Designing a nanobody against a halobacterial output domain-containing protein

The target is a halobacterial output domain-containing protein from an Actinomycetes bacterium, possibly just one domain of it. The site spans a largely hydrophobic helical face and neighboring strands and loops.

Target sequence: MTEAREARLAHNESVFRTVNESINGIAIALGGDQPYEFICECSTSDCFERLVLTLAEYEHVRADGAYFLLAAGHEDIEVELVVETHDAYVIVEKDGVAGLAAHDADPRA

Starting nanobody: QVQLVESGGGSVQAGGSLRLSCAASGRSISDYTMAWFRQAPGKERENVAVITNLFDLTYYAESVKGRFTISRDNAKNTVYLQMNSLKPEDTAVYYCAAGDFRSWLRGEIGNIDYWGQGTQVTVSS

Predicted starting complex, target first:
């Protein structure tokens, strides 16, 4: 039971990005310029915040494999670097490699 | 090995309603993103509604948004399409489709694993 529970929790942490990737594919298949509802990719297992983006806006989030889409205020600044801020959502970098180093050199330090 | 059988099609006057059903067998639909497509004579098959297997998120083509509702009943292994305020341009053969969420990752409908035989919907003015 512990192994199955841990697999379920790990699946939940990875599911949000995978769901958003399939939503993007669904949006491509449906067509049009309309916005679509994506879900917040934060680490909180009970977050189900919906974020409204166009295809172009979402594809911008995916342009860097280290970027994630979060509802505004759902970022954990201890472990995530905010690379873009929008009214309802932020784009963060979670793995923190070369992109984090560039942002840490910014004068906000 | 999923078999999909659509039902509920027929003729209706413009402004009317129909409810389509898609009964699945072989596997549980809870593992699949389910969709309805339609094809009018001489036209390409087009996606009209999708319901995801995770979180039951629903998405619609602009031409049907606000009029059509996709839903599923996992206990009956059945997907529904409620069609309200029908218009003559909704006349088509309607197909149920099933694929896991990976089938949708590039937006190509050719990756969708299972299709029903279709049910005719005819909307007269």
């Amino acid at each position: 039971m512990t192994e199955a529970r841990e697999a379920r929790l790990a699946h939940n942490e990875s599911v949000f990005r995978t769901v958003n990737e399939s939503i993007n594919g669904i949006a491509i298949a449906l067509g049009g310029d309309q916005p679509y509802e994506f879900i917040c990719e934060c680490s909180t297992s009970d977050c189900f915040e919906r974020l409204v983006l166009t295809l172009a806006e979402y594809e911008h989030v995916r342009a860097d494999g280290a970027y994630f889409l979060l509802a505004a205020g759902h970022e954990d600044i201890e472990v995530e670097l905010v690379v873009e801020t929008h009214d309802a959502y932020v784009i963060v970098e979670k793995d923190g490699v070369a992109g984090l180093a560039a942002h840490d050199a910014d004068p906000r330090a | 090995q999923v078999q999909l059988v659509e039902s509920g099609g027929g003729s209706v006057q413009a402004g009317g309603s129909l409810r389509l059903s898609c009964a699945a067998s072989g596997r549980s639909i809870s593992d699949y993103t389910m969709a309805w497509f339609r094809q009018a004579p001489g036209k390409e098959r087009e996606n009209v509604a999708v319901i995801t297997n995770l979180f039951d998120l629903t998405y619609y083509a602009e031409s049907v948004k606000g009029r059509f509702t996709i839903s599923r009943d996992n206990a009956k292994n059945t997907v529904y399409l409620q069609m309200n305020s029908l218009k003559p341009e909704d006349t088509a053969v309607y197909y149920c489709a099933a694929g896991d969420f990976r089938s949708w990752l590039r937006g190509e409908i050719g990756n969708i694993d299972y299709w029903g035989q279709g049910t005719q919907v005819t909307v007269s003015s």

All structures and outcomes here are computed predictions, not measurements. Numbering runs sequentially along each chain rather than following an antibody scheme, and every mutation is in the binder.

Initially, the binder's CDR2 loop spans the helical face and strands, CDR3 lies along the helix, and framework residues meet target Leu30 and Gln34.

Trial 1, Leu57Tyr/Tyr59Phe/Gly107Leu, makes predicted binding much weaker. In CDR2, Leu57 originally contacts target Ile23 and Arg50, while Tyr59 rests against target Ile23, Ile26 and Tyr36 and hydrogen-bonds to the Glu37 backbone. Phenylalanine lacks tyrosine's hydroxyl and may lose that bond, but no reliable pose emerges to confirm this.

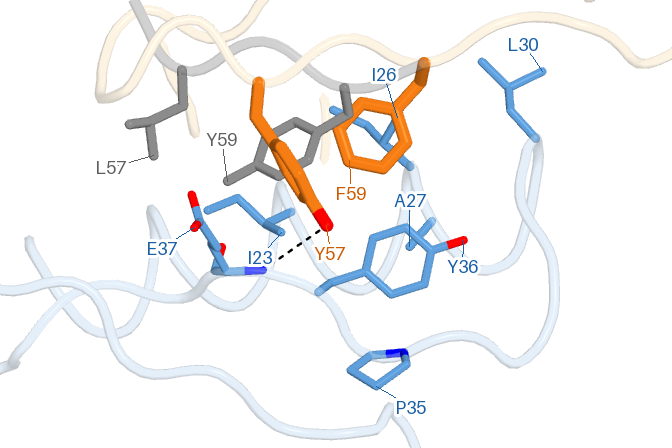
Tyr59Phe and Leu57Tyr, with old side chains gray and new ones orange, near target Ile23, Ile26, Tyr36 and Glu37 in blue. These views use one predicted model apiece and draw its polar contacts as dashes; a bond that most other predictions lack is treated as absent in the text.

Trial 2, Tyr59Lys/Arg106Asn, is predicted to diminish binding greatly. Arg106 in CDR3 only grazes target Ile28, so the likelier cause is a charged lysine replacing a ring among hydrophobic neighbors. The variant's placement is uncertain.

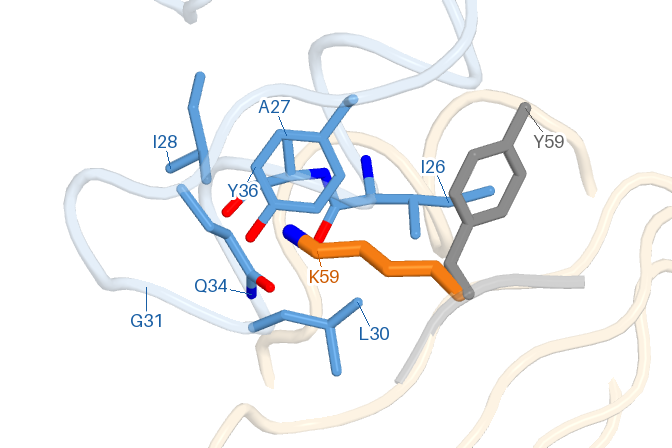
Tyr59Lys, overlaid on the earlier pose, near target Ile26, Leu30 and Tyr36.

In trial 3, Phe55Pro/Leu57Met/Tyr59Asp is far inferior by the score. Phe55 in CDR2 normally sits against target Phe16, Ile39 and Phe48. Removing both aromatic rings plausibly strips away hydrophobic packing, although no dependable complex is modelled.

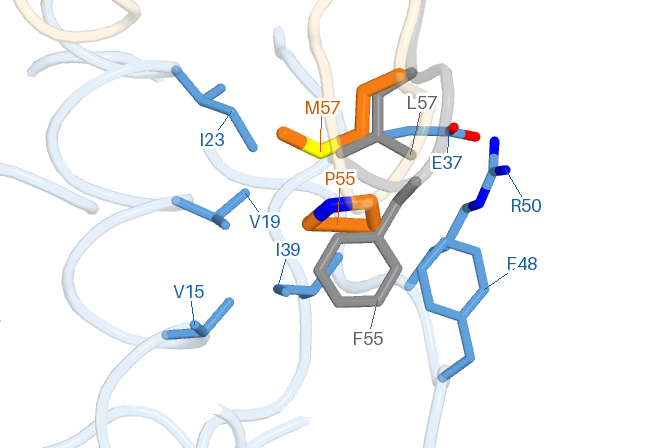
Phe55Pro and Leu57Met, overlaid on the earlier pose, near target Ile23, Ile39 and Phe48.

Trial 4, Thr52Ser/Gly107Ser, is computed to be unfavorable. Binder position 52 loses its faint contact with target Ile26. Gly107 in CDR3 skims target Gly25, Ile28 and Ala29, whereas serine presses against Ile28. Added contact need not help, perhaps because there is little room here.

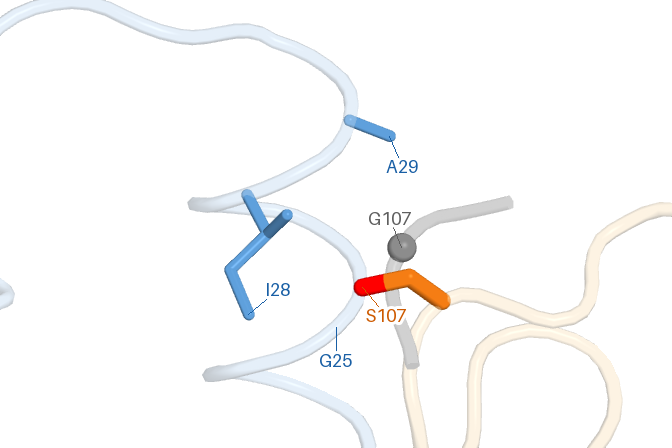
Gly107Ser beside target Gly25, Ile28 and Ala29.

Trial 5, Phe55Ile/Phe101Ser/Leu105Met, is predicted to impair binding. Ile55 keeps target Ile39 and Phe48 but loses Phe16. In CDR3, Ser101 hardly reaches target Thr18 and Ser22, which phenylalanine covered, and position 105 shifts from target Glu21 and Ser22 to Thr18 and Glu21. Reduced packing may explain the decline.

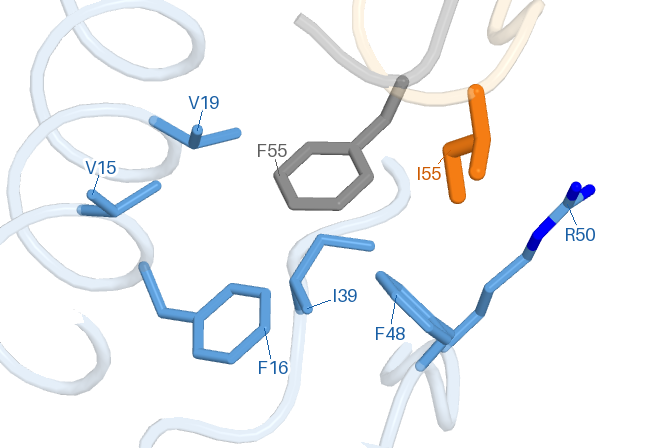
Phe55Ile near target Phe16, Ile39 and Phe48.

With Phe55Gly/Leu57Phe/Phe101Leu in trial 6, predicted binding is far weaker. The binder cannot be placed reliably. Glycine removes the side chain facing target Ile39 and Phe48, and a rigid ring at 57 may crowd target Ile23.

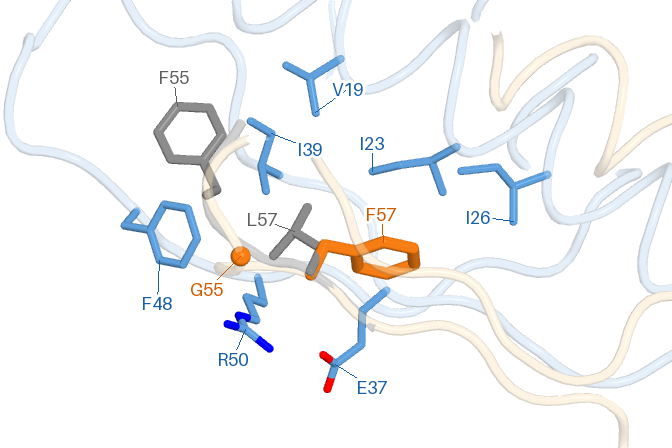
Leu57Phe and Phe55Gly, overlaid on the earlier pose, near target Ile23, Ile39 and Phe48.

Trial 7, Leu57Met/Leu105Arg/Arg106Gly, is predicted to improve binding and becomes the best design so far. Flexible Met57 retains target Ile23 and Arg50 and also reaches Ile39. Arg105 keeps leucine's contacts with target Glu21 and Ser22, placing positive charge near an acid. Gly106 makes only glancing contact, and Phe101 leaves target Thr18. All three mutations carry forward, their contributions unresolved.

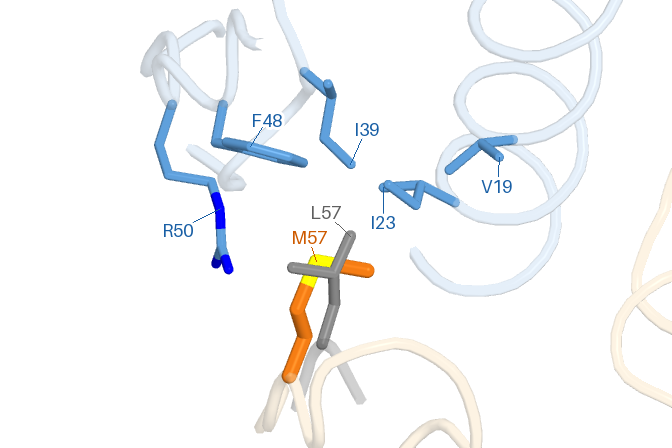
Leu57Met among target Ile23, Ile39 and Arg50.

Trial 8, Leu54Ile/Tyr59Ser/Phe101Ala, is computed to be highly unfavorable. In the best design so far, Leu54 brushes target Val19, while Phe101 covers target Val19, Ser22 and Ile26. Shrinking both 59 and 101 probably uncovers much of the helix, though the new pose is unreliable.

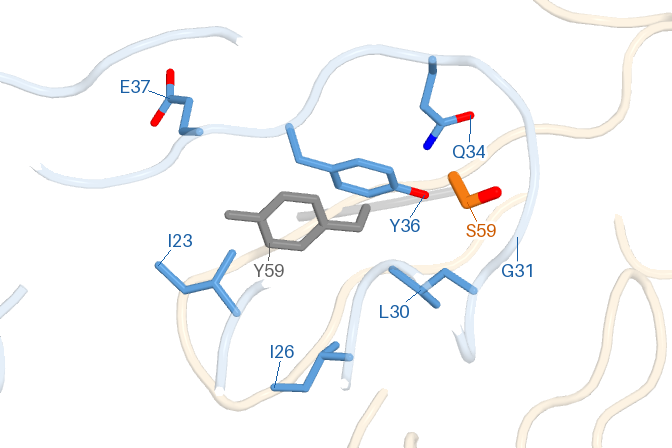
Tyr59Ser near target Ile23, Ile26, Tyr36 and Glu37.

For Tyr59Glu/Arg105Ile in trial 9, predicted binding is much weaker. No convincing pose results, but glutamate seems ill suited to lie between the target's isoleucines and acidic Glu37.

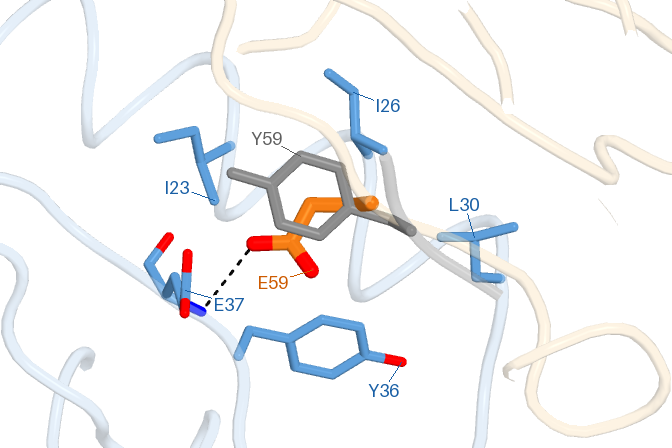
Tyr59Glu near target Ile23, Ile26 and Glu37.

Trial 10, Arg105Tyr/Gly106Arg, leaves predicted binding about the same and is not kept. Tyr105 retains target Glu21 but loses Ser22, and position 106 stays peripheral. Binder Phe101 trades packing with target Val19 and Ser22 for Thr18. This edge of the interface appears tolerant.

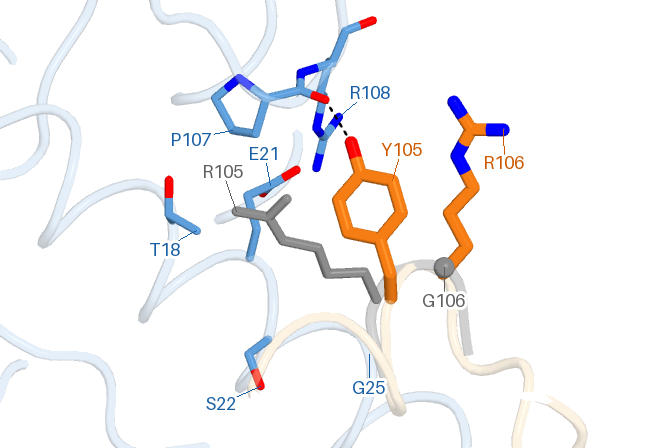
Arg105Tyr and Gly106Arg near target Glu21, Ser22 and Gly25.

Trial 11, Val50Leu/Leu54Ile/Arg105His, is far inferior by the score. Binder Val50 nestles against target Ile26 and Leu30, where leucine may be too large. Without a trustworthy pose, the other mutations remain suspects too.

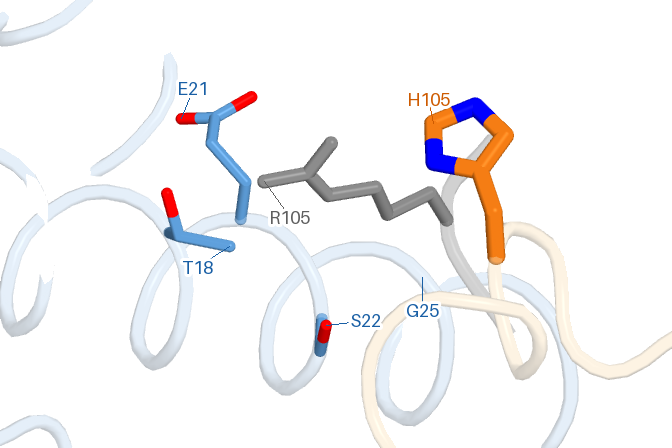
Arg105His near target Thr18, Glu21 and Ser22.

In trial 12, Tyr59His/Arg102Gly/Gly107Ser is predicted to impair binding severely. Arg102 only skims target Ser22, so the smaller, more polar ring at 59 or the added side chain at 107 seems a likelier cause. The new contacts are uncertain.

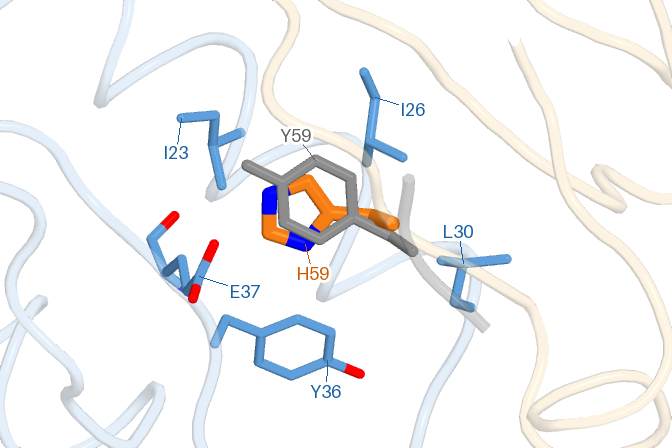
Tyr59His near target Ile26, Tyr36 and Glu37.

Trial 13, Phe55Leu/Tyr59Lys, is computed to be strongly unfavorable. The binder has no dependable placement. Leucine preserves hydrophobic character opposite target Ile39 and Phe48, whereas lysine gives up both the ring and the hydroxyl of Tyr59.

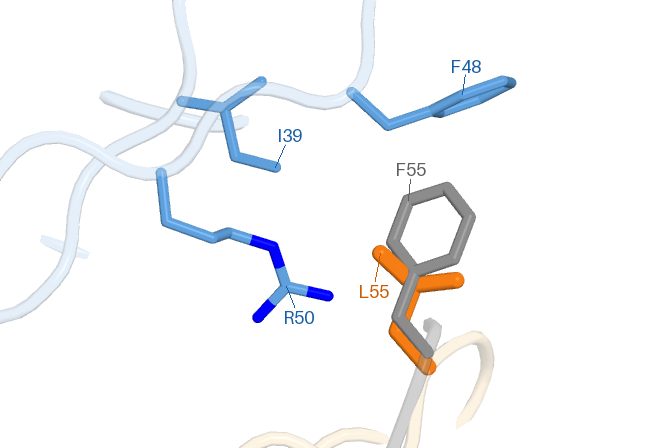
Phe55Leu, overlaid on the earlier pose, near target Ile39, Phe48 and Arg50.

Trial 14, Phe55Leu/Phe101Leu, is predicted to boost binding, and both mutations join the best design so far. Leu55 loses target Ile39 but keeps Phe48 and forms a backbone hydrogen bond to target Arg50, while binder Leu54 settles against target Val19. Leu101 keeps only its packing with target Ser22, losing a backbone hydrogen bond there. Smaller side chains may let CDR2 seat better. The result also points to Tyr59Lys as the problem in trial 13.

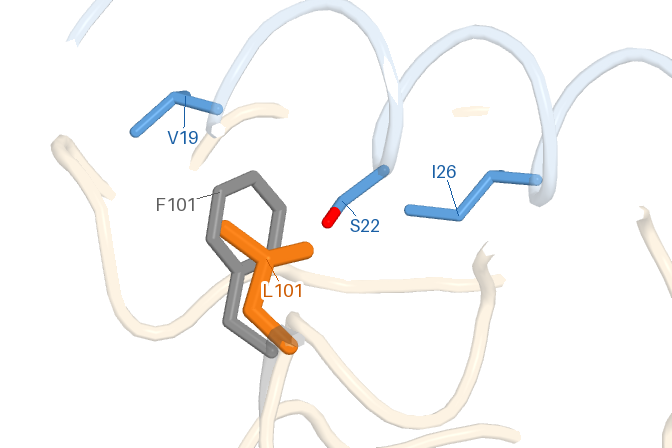
Phe101Leu, with the old binder overlaid on the new pose, near target Val19, Ser22 and Ile26.

With Val50Ala/Leu101Phe/Gly107Asn in trial 15, predicted binding is far weaker. Ala50 still meets target Ile26, but the pose shifts: Phe101 reaches target Thr18, Glu21 and Pro107, and Asn107 presses on target Ile28 and Ala29. Despite some new contacts, binder Tyr59 loses its packing with target Glu37, and framework Tyr60 and Glu62 lose their hold on target Gln34. Bulk at binder position 107 may be displacing the nanobody.

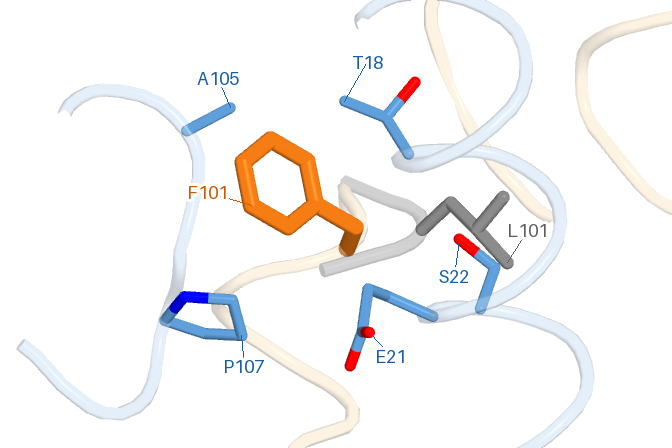
Leu101Phe, with the old binder overlaid on the new pose, near target Thr18, Glu21 and Pro107.

Trial 16, Leu54Val/Arg105Leu, is roughly equal by the score and is not kept. The shorter Val54 draws back from target Val19 and Ile39, while Leu105 touches target Glu21 as well as Ser22. The effects may cancel, or both may be small.

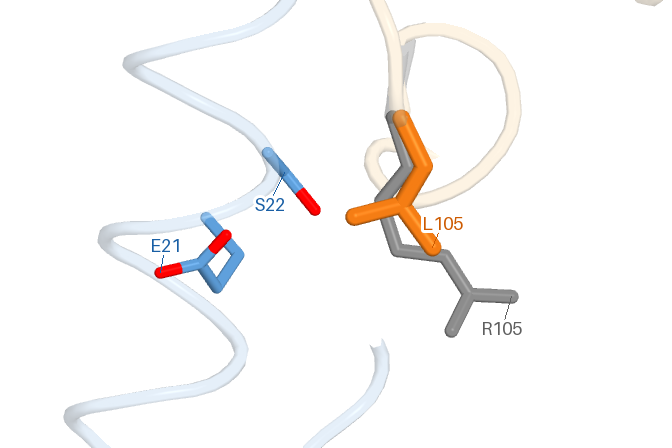
Arg105Leu beside target Glu21 and Ser22.

Trial 17, Tyr59Trp/Leu101Gln/Gly106Val, is predicted to diminish binding sharply. Tryptophan may not fit tyrosine's niche, glutamine makes position 101 polar, and valine could stiffen CDR3. No reliable pose distinguishes these possibilities.

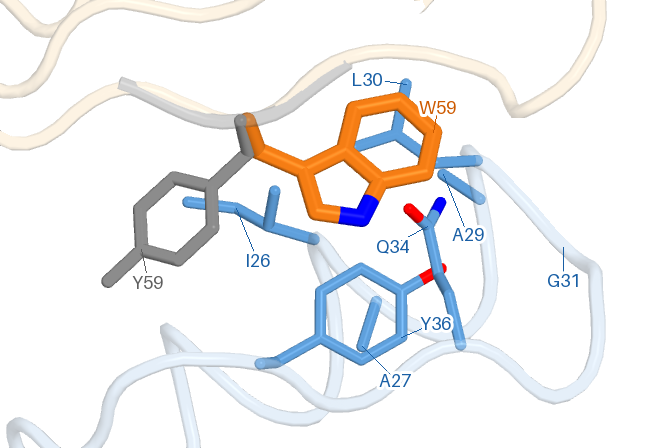
Tyr59Trp, overlaid on the earlier pose, near target Ile26, Leu30 and Tyr36.

Trial 18, Gly107Ile/Ile109Val, is computed to be very unfavorable. Ile107 only brushes target Gly25, Ile26 and Ala29, and position 109 loses a faint contact with target Ala29. These small contact changes do not explain the decline; the loop may need glycine's backbone freedom.

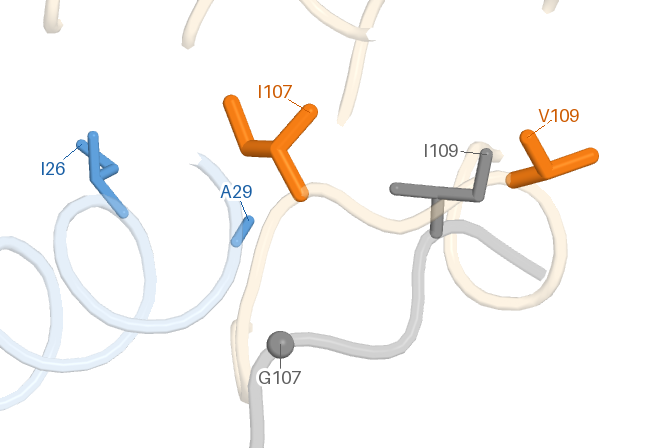
Gly107Ile and Ile109Val, with the old binder overlaid on the new pose, near target Ile26 and Ala29.

The overall best design comes from trial 14 and carries Phe55Leu/Leu57Met/Phe101Leu/Leu105Arg/Arg106Gly. Its predicted binding is much stronger than the starting design's, with moderate confidence in the modelled interface.

Final sequence: QVQLVESGGGSVQAGGSLRLSCAASGRSISDYTMAWFRQAPGKERENVAVITNLLDMTYYAESVKGRFTISRDNAKNTVYLQMNSLKPEDTAVYYCAAGDLRSWRGGEIGNIDYWGQGTQVTVSS

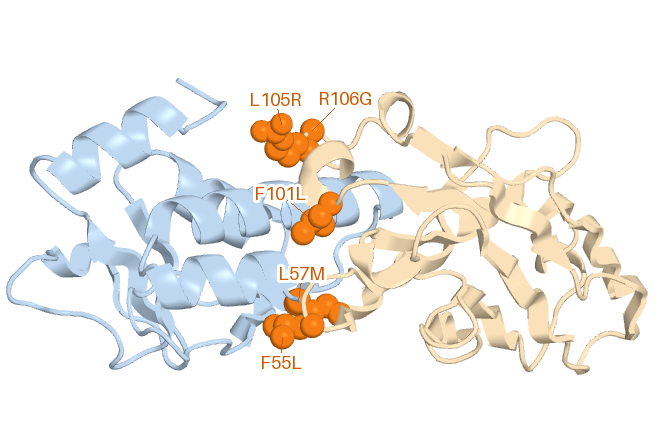
The final complex, with the target pale blue, the binder pale orange and side chains that differ from the start as orange spheres.

The predictions favor a binder anchored through CDR2. Tyr59 combines a ring against target Ile23, Ile26 and Tyr36 with a hydrogen bond to the Glu37 backbone. Every variant replacing it fares far worse, although none changes it alone. Around it, medium-sized hydrophobic side chains are favored: Val50 on target Ile26, Leu54 on target Val19 and Ile39, Leu55 on target Phe48, and flexible Met57 across target Ile23, Ile39 and Arg50. Framework Tyr60, Glu62 and Lys65 hold target Gln34.

In CDR3, the favored design places Leu101 on target Ser22 and the unmutated Trp104 on target Ile26 and Ala29, keeps glycine at 107, and appears to allow some variety at 105 and 106. Since all mutations come in combinations, the cautions are inferences: the predictions argue against replacing Tyr59 or Val50, adding a side chain at 107, or putting aromatic rings at 57, glycine or proline at 55, or tiny or polar residues at 101.